The target is the phosphopantetheine binding protein from Micrococcales.

Target sequence: MNETAFKEALATFATEPAENLSMTDELDEIGIDSISVFELMIKLEDVVGEHATKIDDDMSTVQDLYDHVRKAAELHASA

Starting nanobody, numbered sequentially along the chain: DVQLQASGGGSVQAGGSLRLSCVASQNIEDLKYMGWYRQVPGSQRERVALIRRDIAGYAGSVEGRFTISRDNAKNSIYLQMNNLKPEDSAVYYCRAVSSGEYWGQGTQVTVSS

Folding the sequences together gives this model.
């Protein structure tokens, strides 16, 4: 999943449209909390798999979340 | 087409408990996920709790106080709400997602201080 597609998916949960999102944005400042991430991962399960629905407490930025999604997608594709 | 019937709302004093129920018109094992949302007049609906199979997720404001569960035999999900606070007052909605999304009628929860 590329950066553009990820931002579009994330924007449906955020307070900003995809074109206004930056990879350095803080998740909480754009309205993304842990339950939003939980739902996002469920919607992306065909790409990331079922076990990607939990987030780490140390995720703070859009980049951190994207890195998690990419890792999950790589593991899911190799399975 | 999924029909959802939510119930169990009411008025309680702060610190009290309520249990919400949502009955679906079809087998909930065929749904992608279900959850509870709430809305205060003039605000957007907010996520409260979601359940995907046996994995649950919660809003930070309710974690540790609310528990979502499901009973496949009764085609139902539940929300156990403990240690209720005035800020929990809202209309609570059940939602189910499959190829589309479906909403139940709201049930009012009012918590007085």

All structures and outcomes described here are computed, and none is measured experimentally.

Trial 1 makes R52P in the binder's CDR2, where the arginine lies against target I42 and forms salt bridges with E45 and E50. The variant ranks far lower than the starting design, which remains the baseline. No reliable binding pose emerges. Proline cannot pair with the glutamates and may also distort the loop.

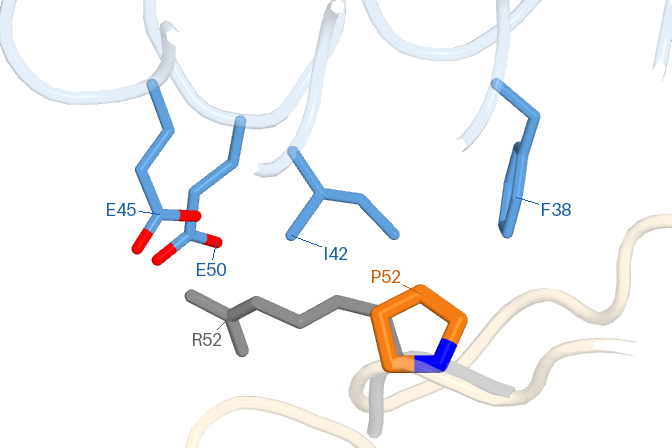
R52P laid onto the earlier pose, with the old side chain in gray, the new one in orange and target F38, I42, E45 and E50 in blue. Throughout, dashed lines are the polar contacts of just the one model drawn; some don't hold up in repeat predictions, and the text doesn't count them.

Trial 2 replaces the same salt-bridging arginine with tyrosine, R52Y. This is predicted to bind more tightly and becomes the baseline. Y52 keeps the contact with target I42, reaches T53 and hydrogen-bonds to E45. Binder R53 trades target E50 for E45, and binder K32 gains a hydrogen bond to the target's I42 backbone. A ring with a polar tip seems to suit this partly hydrophobic, partly acidic patch.

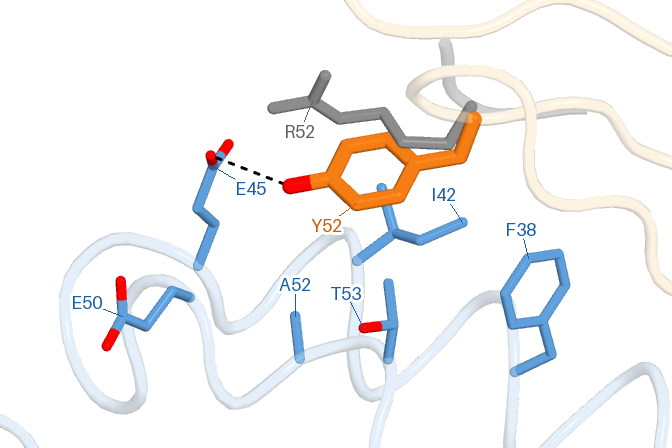
R52Y with target F38, I42, E45, E50 and T53.

Trial 3 tests Y33L+R95K. Binder Y33, in CDR1, rests on target E39 and I42 and hydrogen-bonds to E39 and K43, while R95, in CDR3, pairs with E39 close to the like-charged K43. The pair ranks lower and is dropped. K95 keeps the salt bridge and L33 the packing, but the tyrosine's hydrogen bonds disappear. That loss is a plausible cause, although this trial cannot separate the mutations.

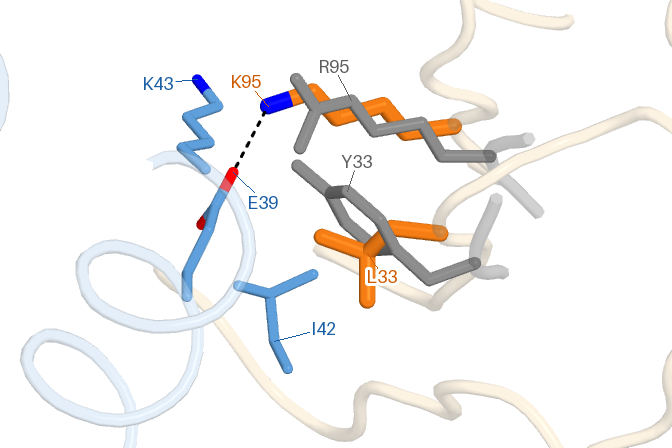
Y33L+R95K with target E39, I42 and K43.

Trial 4 combines Y52N+I55L+Y58K in CDR2. Binder Y52 contacts target I42, E45 and T53, binder I55 lies on F38 and T53, and Y58 only grazes S34 and I35. Predicted binding weakens, so the baseline stands. The pose shifts: N52 touches only target F38, L55 meets F38 and M41, and K58 makes backbone hydrogen bonds with S34 and I35. Binder K32 leaves I42 and E45, and the new contacts apparently fail to compensate.

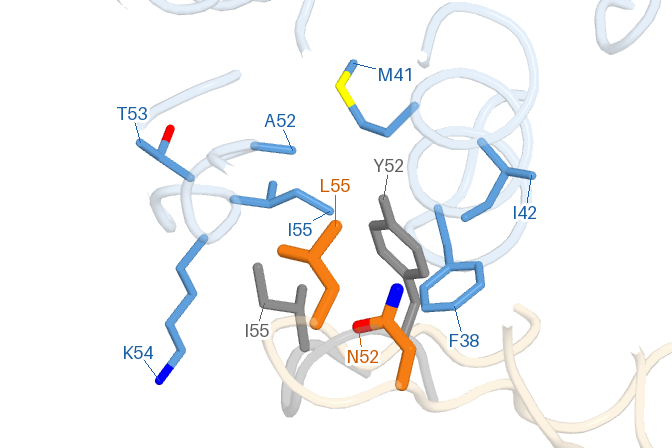
Y52N and I55L, with the old binder laid onto the new pose, near target F38, M41, I42 and T53.

Trial 5 introduces G57N at a CDR2 glycine that scarcely reaches target I35 and F38. The ranking is essentially unchanged, and the mutation is not kept. N57 and binder Y52 both come to rest on F38, which suggests room for a side chain here but little gain from asparagine.

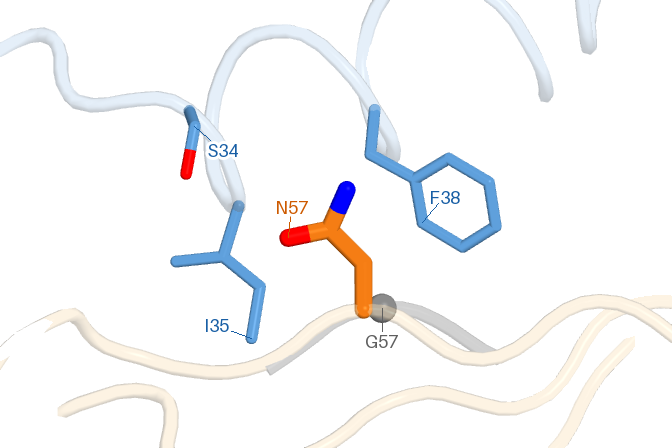
G57N with target S34, I35 and F38.

Trial 6 makes K32I+Y58M+A59Y. Binder K32, in CDR1, lies along target I42 and E45, hydrogen-bonding to the backbone of the former and forming a salt bridge with the latter. Y58 and A59 merely brush the target around I35. The variant ranks much lower and is discarded. It has no dependable pose. Isoleucine cannot make the lysine's polar contacts, but any of the mutations could contribute.

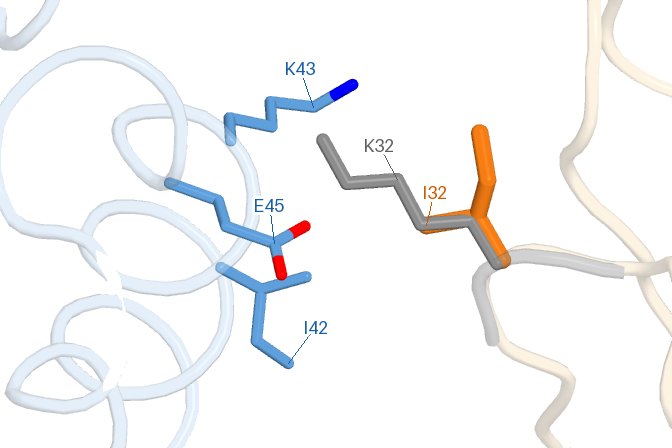
K32I laid onto the earlier pose, with target I42, K43 and E45.

Trial 7 tests I55D+A56S in CDR2, where binder I55 sits against target F38 and T53 and A56 hardly meets F38. The combination is predicted to be helpful and is carried forward. D55 stays on F38 and now hydrogen-bonds to T53, while S56 remains marginal. Binder Y52 adds packing on target F38 and E50, and R53 on E50. The new hydrogen bond may seat the loop more closely, though neither mutation is tested alone here.

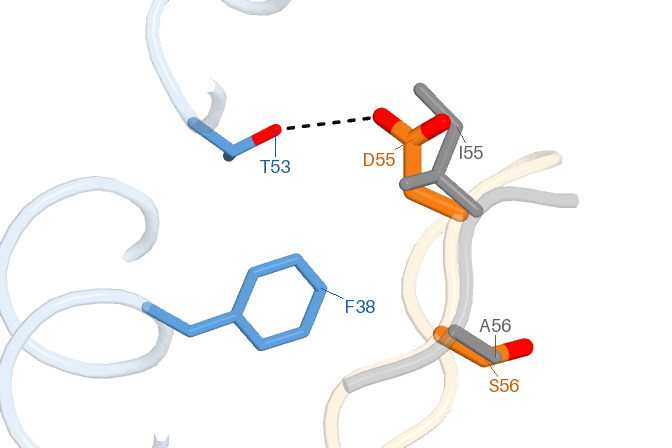
I55D+A56S with target F38 and T53.

Trial 8 restores arginine with Y52R, removing a ring that contacts target F38, I42, E50 and T53 and hydrogen-bonds to E45. The reversion ranks lower, and tyrosine stays. R52 forms salt bridges with E45 and E50 but misses T53. Binder K32 also loses its hold on target I42, and Y33 its hydrogen bond to E39. As in trial 2, the fit of the ring and its neighbors appears to outweigh charge pairing.

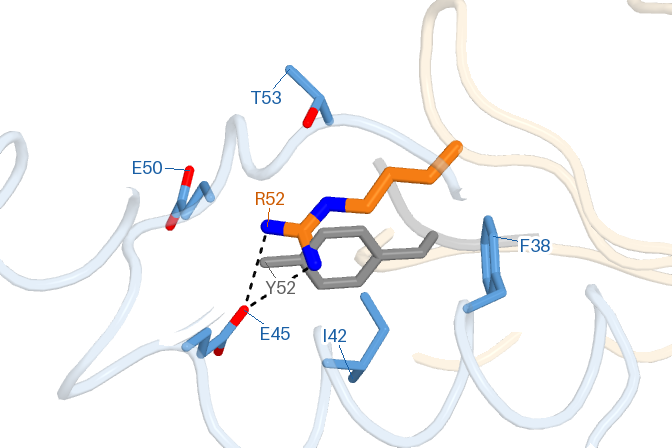
Y52R with target F38, I42, E45, E50 and T53.

Trial 9 reverses a charge with K32E, at the binder lysine that engages target E45 and the I42 backbone. The mutation is predicted to be harmful and is not adopted. E32 still touches I42, but the hydrogen bond and salt bridge are gone. It also places a negative charge beside E45, so repulsion probably adds to the cost.

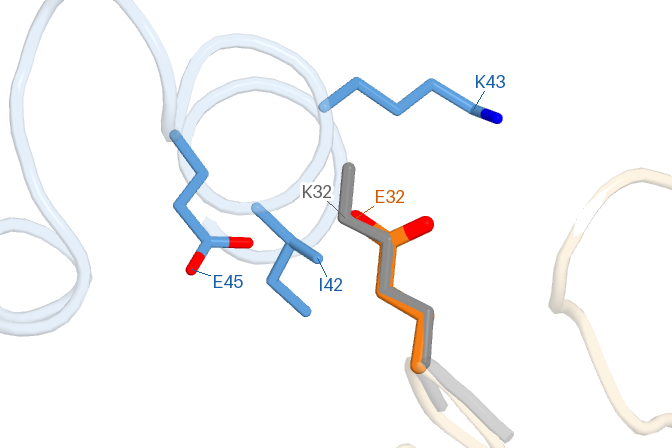
K32E with target I42, K43 and E45.

Trial 10 makes S56F at a binder serine that only skims target F38. The variant ranks about level with the baseline, which is retained. F56 makes a backbone hydrogen bond to target K54, but its ring finds nothing to pack against, which may explain the indifference.

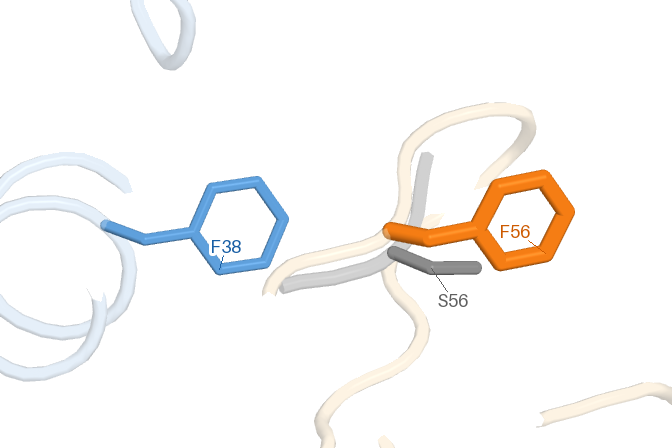
S56F with target F38.

Trial 11 combines D30S+G57K+Y58H. Binder D30, in CDR1, has no stable target contact, G57 is at the fringe of target I35 and F38, and Y58 at that of S34 and I35. This design ranks higher and becomes the baseline. K57 lies across target S34, I35 and F38, and binder D55 gains a salt bridge with target K54. S30 stays clear of the target and H58 remains peripheral. The lysine's long aliphatic stem may cover the hydrophobic patch, but the gain belongs to the set as a whole.

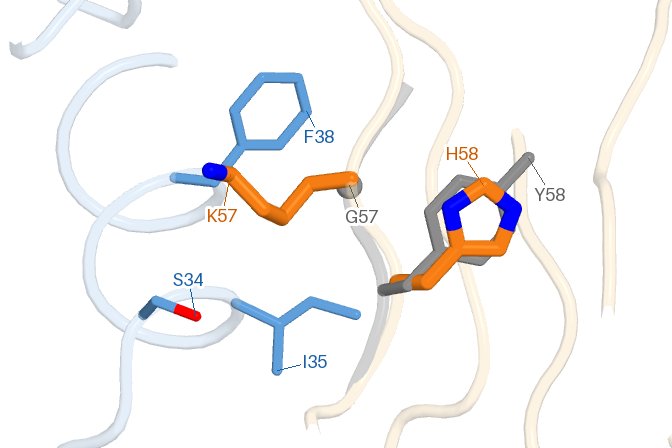
G57K and Y58H with target S34, I35 and F38.

Trial 12 tests R53Y+S56L. Binder R53 forms salt bridges with target E45 and E50 and lies against E50, whereas S56 has little contact with F38. The variant is predicted to bind more weakly and is set aside. Y53 keeps the packing without the salt bridges, and L56 remains marginal. Since position 56 tolerates phenylalanine, the lost charge at 53 is the likelier cause.

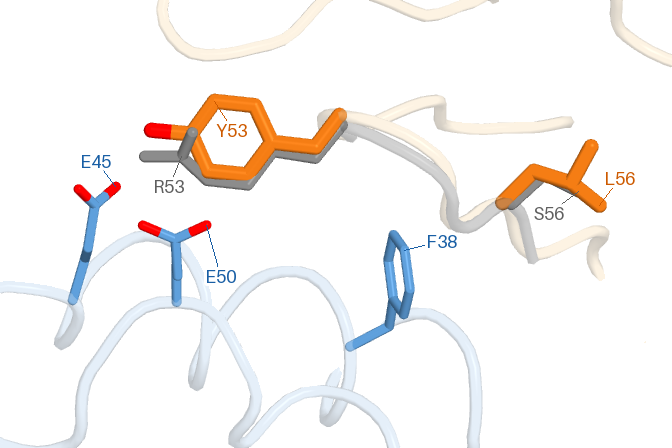
R53Y+S56L with target F38, E45 and E50.

Trial 13 makes L50R+Y52F+R53A in CDR2. Binder L50 sits on target I35, F38 and E39, Y52 spans F38, I42, E50 and T53 while hydrogen-bonding to E45, and R53 pairs with E45 and E50. The ranking falls sharply, leaving the baseline in place. The binder adopts a different pose, with R50 paired to target E45, F52 on E39, I42 and K43, and A53 out of contact. Putting charge on a hydrophobic patch while removing the groups that engage the glutamates probably undoes the original fit.

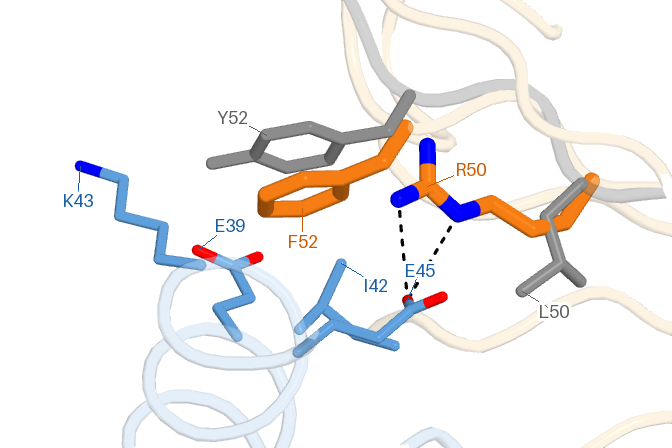
L50R and Y52F, with the old binder laid onto the new pose, near target E39, I42, K43 and E45.

Trial 14 introduces D55A at the binder aspartate that touches target F38, hydrogen-bonds to T53 and pairs with K54. It ranks lower, so aspartate is kept. A55 touches F38 and T53 without the polar bonds, and binder Y52 and R53 lose contact with target E50. The carboxylate thus appears to help position its neighbors as well.

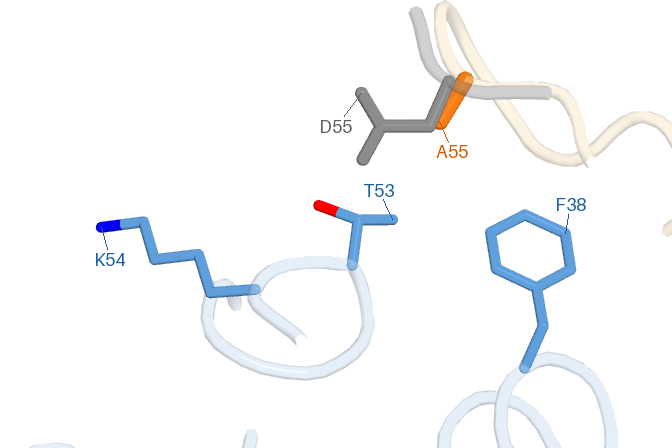
D55A with target F38, T53 and K54.

Trial 15 tests R53K+D55F, replacing the binder's partner for target E45 and E50 and its partner for F38, T53 and K54. Weaker binding is predicted, and neither mutation is retained. K53 reaches only E45, while F55 packs against F38 and T53 without polar bonds. In the binder's framework, Y37 loses its hydrogen bond to target E39 and R47 leaves F13. The result fits a preference for aspartate at 55, though the shorter reach of lysine may also matter.

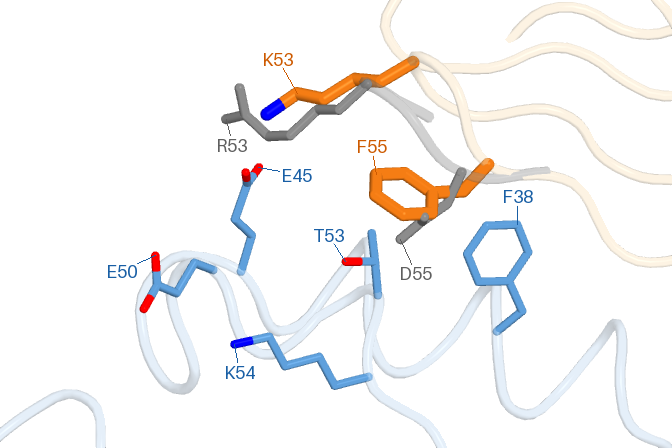
R53K+D55F with target F38, E45, E50, T53 and K54.

Trial 16 makes R95K alone, at the binder arginine that pairs with target E39 near K43. The mutation is predicted to be harmless but no improvement, and the baseline is unchanged. K95 preserves the salt bridge, and binder E101 gains one with target K43. Either positive residue seems adequate, which points to Y33L as the liability in trial 3, albeit on an earlier baseline.

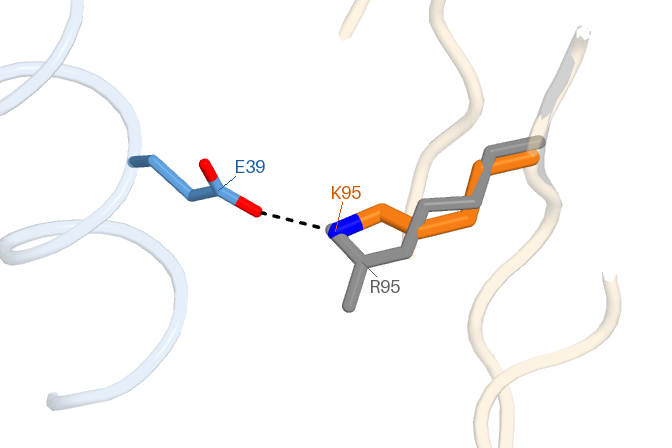
R95K with target E39.

The best design is that of trial 11, carrying D30S+R52Y+I55D+A56S+G57K+Y58H. It ranks far higher than the start, and its interface is predicted with confidence.

Final sequence: DVQLQASGGGSVQAGGSLRLSCVASQNIESLKYMGWYRQVPGSQRERVALIYRDDSKHAGSVEGRFTISRDNAKNSIYLQMNNLKPEDSAVYYCRAVSSGEYWGQGTQVTVSS

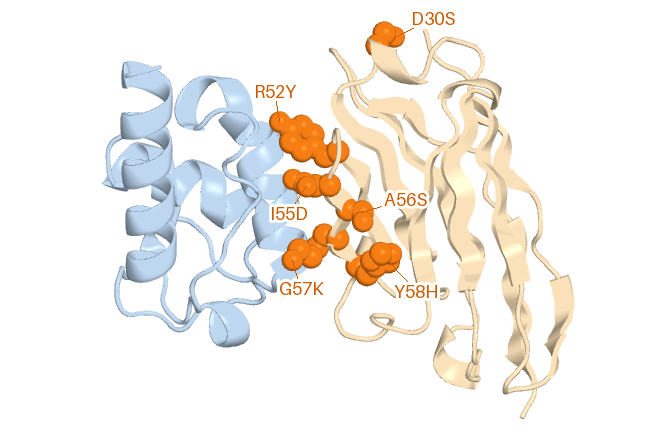
The final complex, with the target in pale blue, the binder in pale orange and the side chains that differ from the start as orange spheres.

The predictions favor a binder that covers the target's hydrophobic I35, F38 and I42 while meeting the nearby glutamates with positive charges and hydroxyl groups. Binder L50, Y52 and the stem of K57 provide much of that cover, with tyrosine preferred to arginine at 52. Target E39 is held by binder Y33, Y37, R47 and either arginine or lysine at 95. Target E45 and E50 call for positive partners, supplied by binder K32 and R53, while target T53 and K54 favor a small acidic residue at binder position 55. Position 56 appears permissive. The predictions disfavor proline at 52, an acid at 32 and alanine at 55. Less certainly, because the mutations come in combinations, they also disfavor removing the hydroxyl at 33, neutralizing 53 or placing a charge at 50.